The target was a bacterial archease, a small protein from a family known for assisting RNA ligation.

Target sequence: MDERRHRYKQIEHTADAGIQVFGATLGELFENAAFGLFDIIGDLERVEAGLERAVSVTATDLEALLVAWLSELNFLFQTEREIYNEFRVTRIDQAELSAVVGGEKLDLSRHEIYTEVKAVTYHQLYVKQTAAGWEAQVIFDL

The binder was a minibinder of 67 residues, with this starting sequence: RRRFARRLTEKEIRAGAFLYYFLRRHEEEGNREVILRELEIHRRRFGFESVEDVYDFAEEAYEEARR

Modelled complex:
Amino acid sequence: MDERRHRYKQIEHTADAGIQVFGATLGELFENAAFGLFDIIGDLERVEAGLERAVSVTATDLEALLVAWLSELNFLFQTEREIYNEFRVTRIDQAELSAVVGGEKLDLSRHEIYTEVKAVTYHQLYVKQTAAGWEAQVIFDL
Amino acid sequence: RRRFARRLTEKEIRAGAFLYYFLRRHEEEGNREVILRELEIHRRRFGFESVEDVYDFAEEAYEEARR
């Protein structure tokens, strides 16, 4: 069984991609969301985490924080040409997140990229607490 | 301090074009708070004096990326 099933599952959408994300804690939820984003972008098994980058975002609520988090990582992928496969949230609450992400410089001779995410959207976005922990849903424009 | 009317680097073109799409997408949804947050983040990141400069930078980069 693929280990990623406990982190997220992809949901069907006509022209876009979406994920439902799960976590026992809020930090794990956001880590698994980031993993889901990059797992859609490319083959993370070919990524060797040789660099680390500190990332911090703030927002007014958890849904906005999730969008800010994923949007910042996608921005870094697009502009710094860094692909990440390790995500460690070091601090998170309702308004801010600090994390260290691991990955490497993009190298198209070794890395397989499936698609580019044009935007992380608010469409059908939610973050909610459940009996098992946390669940979220986010839709990406491709 | 960067000026959007000068020649953009490839990195700036990628950054601005990506940002412009994001801003336009959220304008269509009416997400004013999201737009203002992103403009301020990138104003600080690129060292612009105003959020208007960020939007102008993003638009210029978007058009440059399409050439």

The site on the target took in a helical stretch from V67 to E80, the strand and loop residues from E116 to H123, a segment from V57 to T60, and D16, R81 and D141. All structures and outcomes described here were computed, and none was measured. The starting design had no reliably predicted position on the target.

The first candidate changed R to V at position 14, in the binder's first helix, and was predicted to bind more weakly than the starting design. A long, positive side chain became a short, branched, hydrophobic one. Neither version could be placed with confidence, so no contact explained the difference.

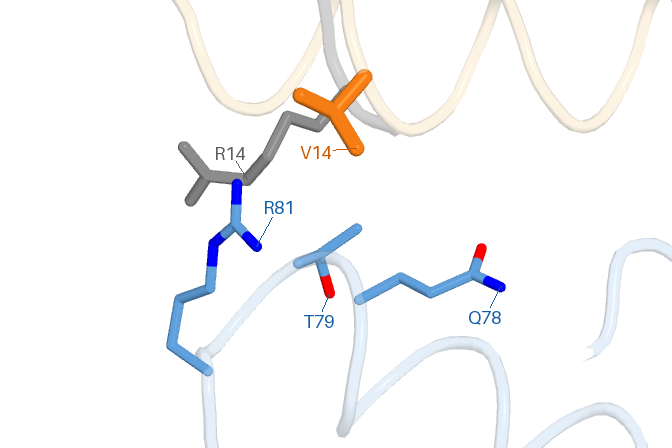
R to V at binder position 14 near target Q78, T79 and R81, with the old side chain gray, the new one orange and target residues blue. These views use one predicted model apiece and draw its polar contacts as dashes; only those that persist from model to model count as bonds in the text.

R to N at position 14 yielded a looser binder in the prediction. Asparagine is polar but lacks arginine's reach and charge. The binding mode remained uncertain, leaving the cause open.

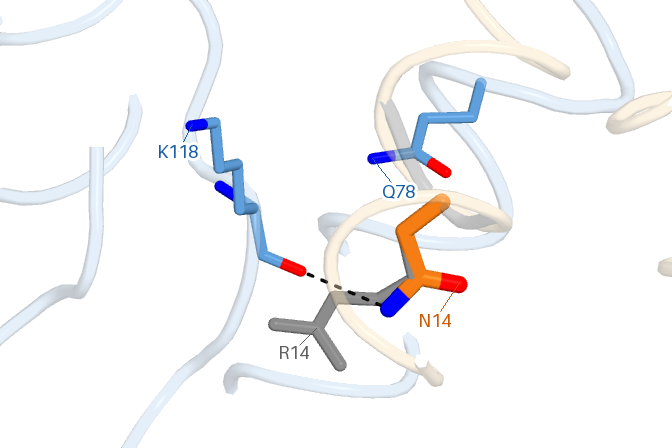
R to N at position 14 with target Q78 and K118, the old binder laid onto the new pose.

When F to T at position 18 was introduced into the first helix, modelled binding was weakened. Threonine offers much less hydrophobic surface than phenylalanine and is less suited to a helix, but without a dependable pose, neither property could be tied to the result.

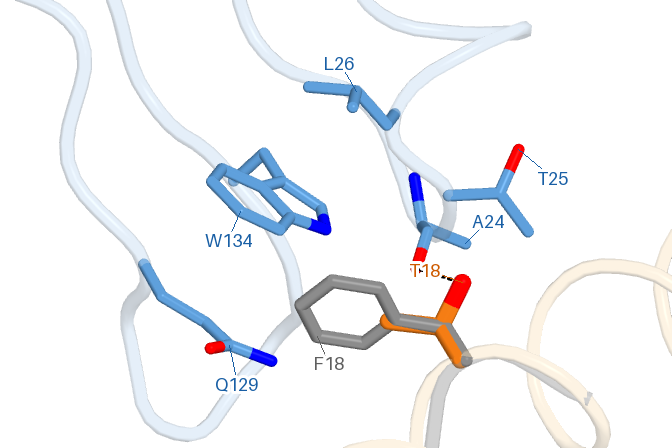
F to T at position 18 with target A24, T25, L26, Q129 and W134, the old binder laid onto the new pose.

Carrying Y to F at position 21, the binder was improved in predicted binding and became the best design so far. The complex now had a credible arrangement, in which F21, on the first helix, lay against the target's K118. Lysine has a long hydrocarbon stem on which a ring can rest, and removing the tyrosine hydroxyl may have spared a polar group an awkward burial. Later candidates kept F21 as their starting point.

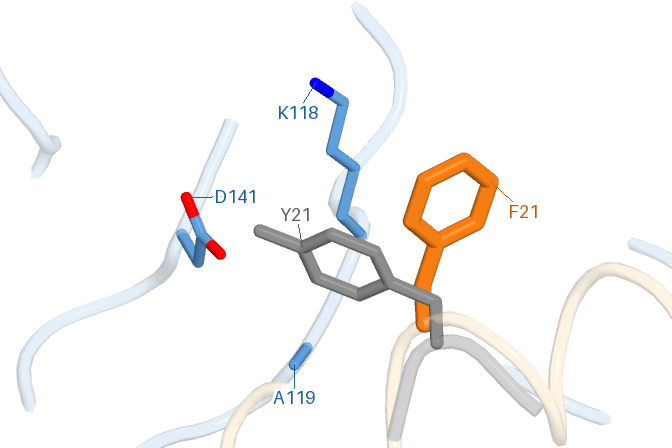
Y to F at position 21 with target K118, A119 and D141.

When R to V at position 14 was applied to this new background, contact with the target was expected to weaken sharply. R14 had hydrogen bonded to the backbone of the target's Q78 and T79 and lain against both residues and R81. With valine, the binder had no clear placement. Arginine's reach and hydrogen bond donors apparently outweighed the cost of sitting near the like charge of R81.

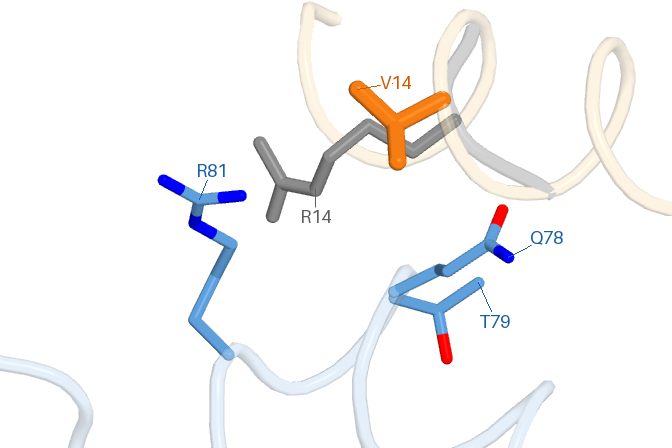
R to V at position 14 with target Q78, T79 and R81, the variant laid onto the earlier design's pose.

I to K at position 41, in the second helix, gave a much looser predicted binder than the best design so far. I41 had made no consistent contact with the target, yet the lysine version could no longer be docked reliably. The contacts did not account for so large a loss.

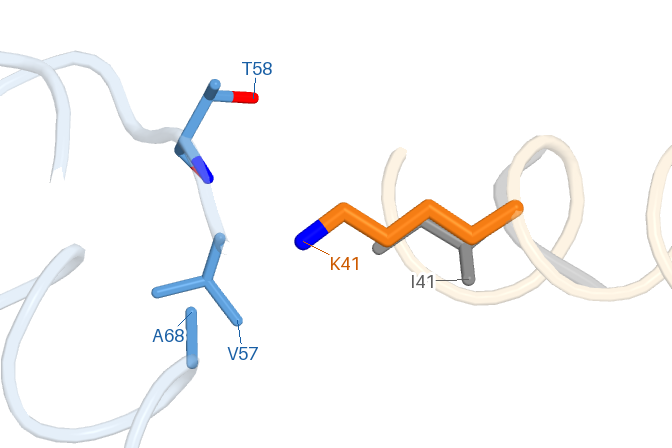
I to K at position 41 with target V57, T58 and A68, the variant laid onto the earlier design's pose.

With R to K at position 25 introduced into the first helix, computed binding was weakened. R25 had formed a salt bridge with the target's D141 while resting on A119, T121 and D141. Lysine preserved both interactions with D141 but lost the other two. Charge alone seemed insufficient here, perhaps because arginine's broad, flat tip covers more surface.

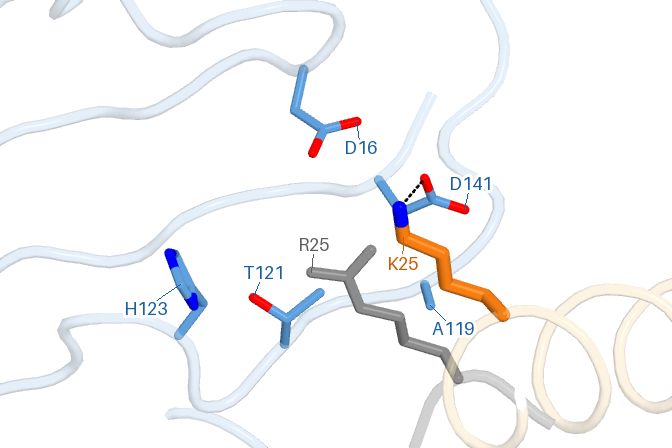
R to K at position 25 with target D16, A119, T121, H123 and D141.

Carrying R to Q at position 25, the binder was severely impaired in predicted binding. Glutamine is shorter and neutral, so it could not replace the salt bridge to the target's D141, and the pose became uncertain. Together, the two substitutions suggested that both the charge and the shape of arginine contributed.

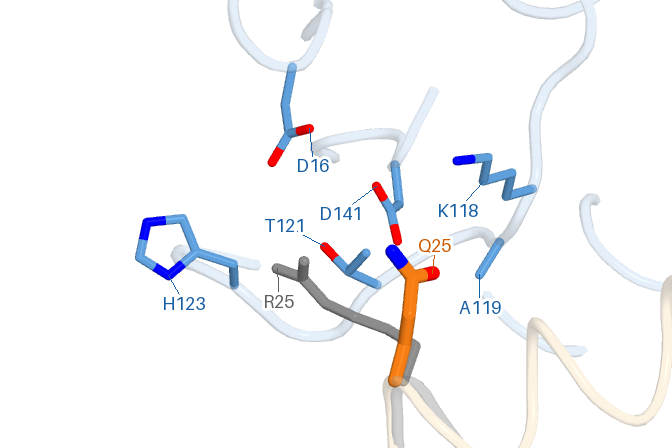
R to Q at position 25 with target D16, K118, A119, T121, H123 and D141, the variant laid onto the earlier design's pose.

When F to Y at position 22 was applied, the modelled interaction weakened greatly. F22, on the first helix, had only grazed the target's S71, K118, A119 and V120, but adding one hydroxyl left the binder without a trustworthy placement. Such light contacts hardly explained this, although the ring may have occupied a space with no room or partner for a polar group.

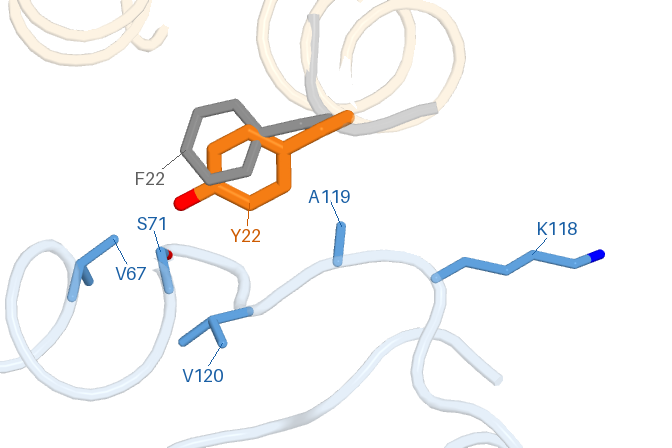
F to Y at position 22 with target V67, S71, K118, A119 and V120, the variant laid onto the earlier design's pose.

H to F at position 26, also in the first helix, yielded a far looser binder by prediction. H26 had hydrogen bonded to the backbone of the target's V120 and nestled against T121 and Y122. Phenylalanine keeps a ring but has no nitrogen with which to make that bond, a plausible reason why no convincing pose remained.

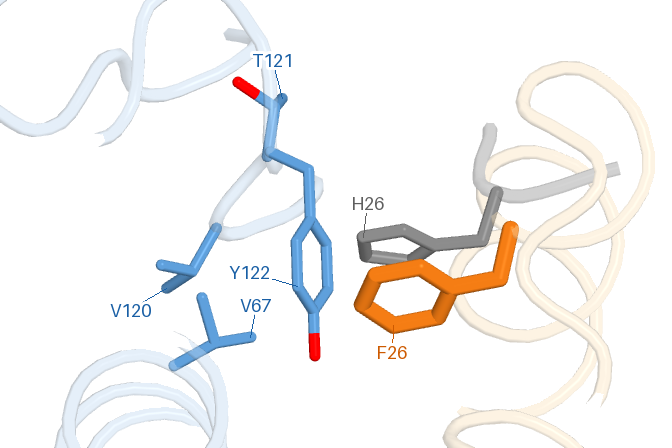
H to F at position 26 with target V67, V120, T121 and Y122.

When N to S at position 31 was introduced, predicted binding fell steeply. N31 sat in the loop between the binder's first two helices and leaned on the target's Y122. The serine version had no well-defined placement. The shorter side chain may have covered the tyrosine less well or altered the loop's shape.

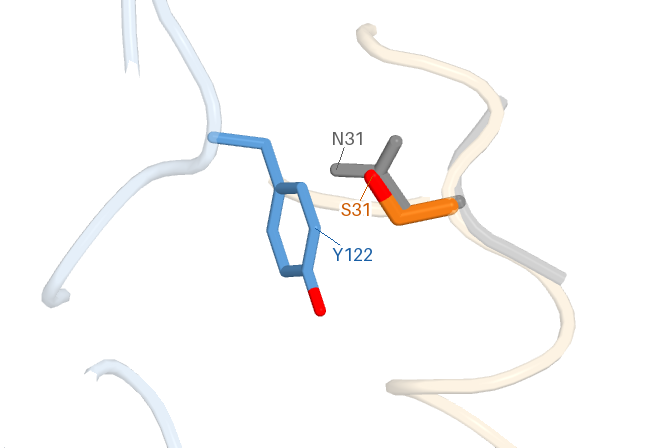
N to S at position 31 with target Y122, the variant laid onto the earlier design's pose.

Carrying A to R at position 17, the binder was greatly improved in computed binding. A17, on the first helix, had no lasting contact with the target, whereas arginine reached E116 and formed a salt bridge. A long, positive side chain evidently put a previously unused acidic group to work. This candidate, with F21 and R17, became the best design so far.

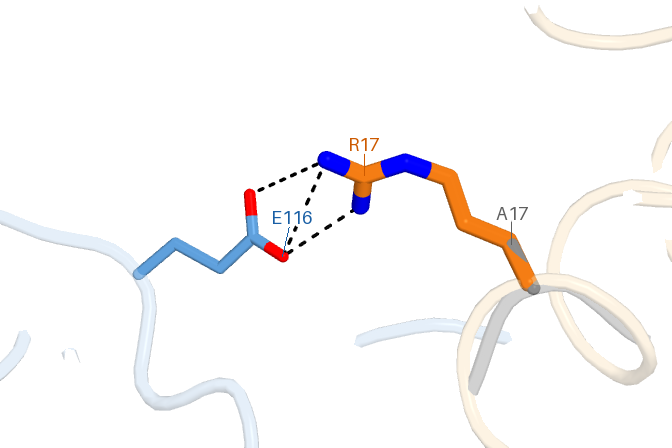
A to R at position 17 with target E116.

When I to K at position 41 was applied on top of R17, contact with the target was predicted to strengthen. Where isoleucine had no steady partner, lysine formed a salt bridge with the target's E72. The binder's R37 also gained hydrogen bonds to T58, including its backbone, while the binder's R25 lost a salt bridge with D16. The same mutation had fared much worse before R17 was present, so the lysine may have needed a more firmly anchored binder to be useful. K41 was carried forward with F21 and R17.

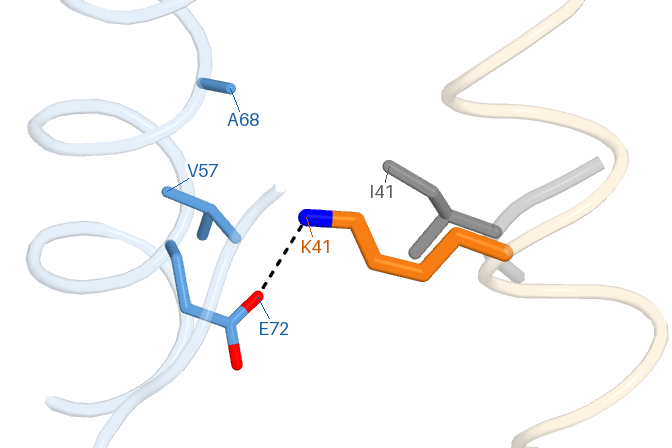
I to K at position 41 with target V57, A68 and E72.

E to A at position 29, late in the first helix, produced a looser predicted binder than the best design so far. E29 had hydrogen bonded to the backbone of the target's Y122 and H123 and rested on Y122, and alanine kept none of this. Elsewhere, binder R25 gained contact with D141, but F18 lost contact with S71, N31 with Y122, and R37 lost a hydrogen bond to T58. A carboxylate can accept hydrogen bonds from backbone NH groups, and these may have steadied the wider interface.

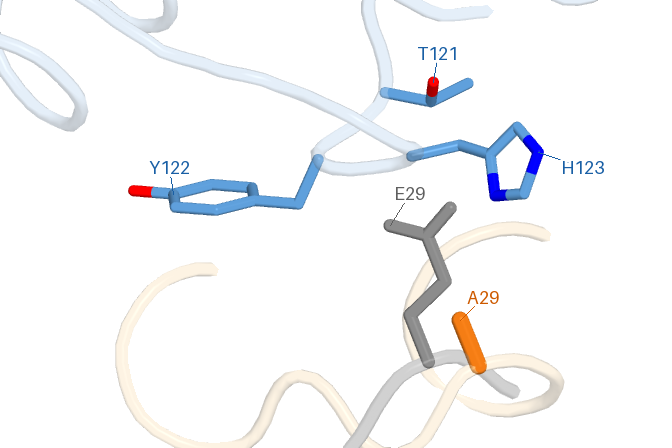
E to A at position 29 with target T121, Y122 and H123.

With H to Y at position 42 introduced into the second helix, modelled binding was weakened. Both rings lay against the target's F75, so the visible changes were elsewhere. The binder's R37 lost its hydrogen bonds to T58 and its contact with A59, while R25 gained a salt bridge with D16 and contact with D141. The larger ring may have nudged the second helix away from its partners.

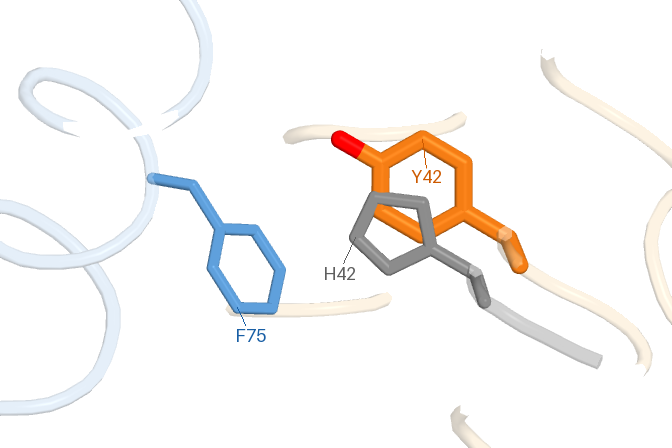
H to Y at position 42 with target F75.

Carrying N to S at position 31, now alongside R17 and K41, the binder was impaired in predicted binding. This time the complex kept a defined pose, in which serine only brushed the target's Y122 where asparagine had rested against it. The loss was smaller than before, but both results were consistent with a need for asparagine's extra length.

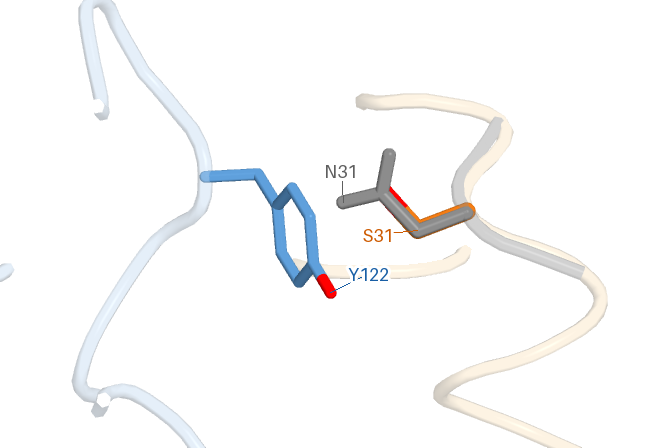
N to S at position 31 with target Y122.

When E to W at position 29 was applied, the computed interaction weakened drastically. Tryptophan touched the target's H123 but gave up glutamate's backbone hydrogen bonds and its contact with Y122. Binder R25 also lost contact with T121, and R37 its hydrogen bonds to T58. Since both a small and a large hydrophobic residue did worse here, the hydrogen bonds probably mattered, with tryptophan's bulk adding a further cost.

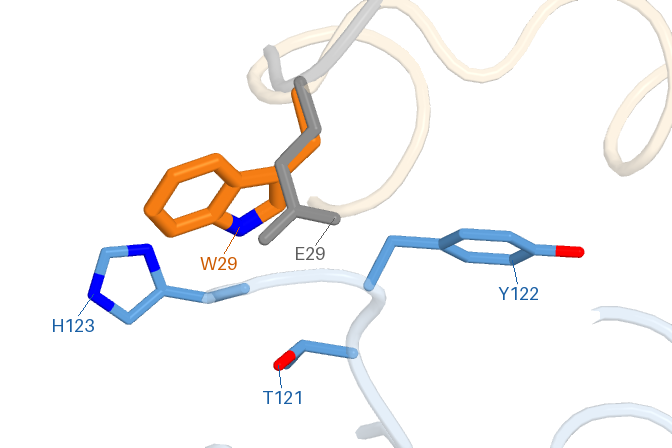
E to W at position 29 with target T121, Y122 and H123.

F to Q at position 21 yielded a much looser binder in the prediction. The ring that had lain on the target's K118 became a flexible, polar amide, and the binder could no longer be positioned with confidence. Both tyrosine and glutamine had now trailed phenylalanine, suggesting a preference for a wholly nonpolar ring.

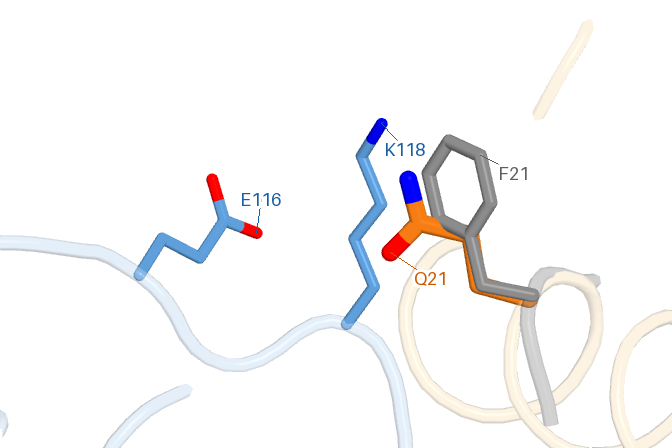
F to Q at position 21 with target E116 and K118, the variant laid onto the earlier design's pose.

The best design overall combined Y to F at position 21, A to R at position 17 and I to K at position 41. It was predicted to bind far better than the starting design, with a confidently modelled interface.

Final sequence: RRRFARRLTEKEIRAGRFLYFFLRRHEEEGNREVILRELEKHRRRFGFESVEDVYDFAEEAYEEARR

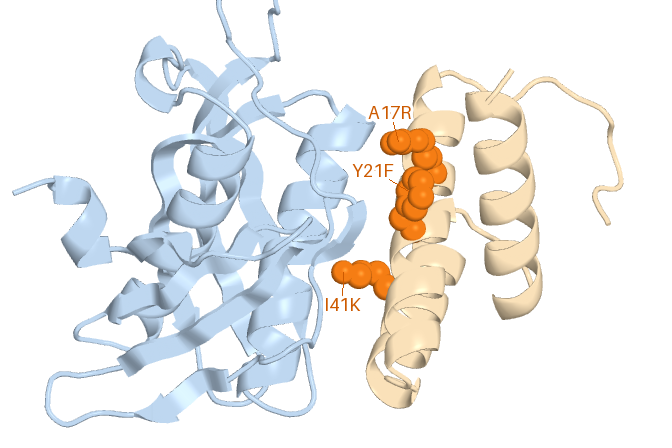
The whole final complex, with the target pale blue, the binder pale orange and the side chains that differ from the start shown as orange spheres.

Against this target, the predictions favored long, positive side chains facing acidic residues: binder R17 with the target's E116, and K41 with E72, although the lysine helped only once R17 was present. They also favored side chains that hydrogen bond to the target's backbone, with binder R14 at Q78 and T79, H26 at V120, and E29 at Y122 and H123. Close packing called for phenylalanine at binder position 21 against K118, arginine at 25, which finally rested on A119 and T121, and asparagine at 31 against Y122.

The target's F75 gathered a cluster of binder residues, A15, F18, H42, R45 and F46, in which histidine was preferred to the larger tyrosine at 42. Binder K11 and R45 added salt bridges to E80 and E72, V34 lay on Y122, and R37 bonded to T58, though none of these four was tested by mutation.

The predictions argued against adding polar groups to the rings at binder positions 21 and 22, shortening the side chains at 14, 25 and 31, and trading the backbone-bonding residues at 14, 26 and 29 for hydrophobic ones.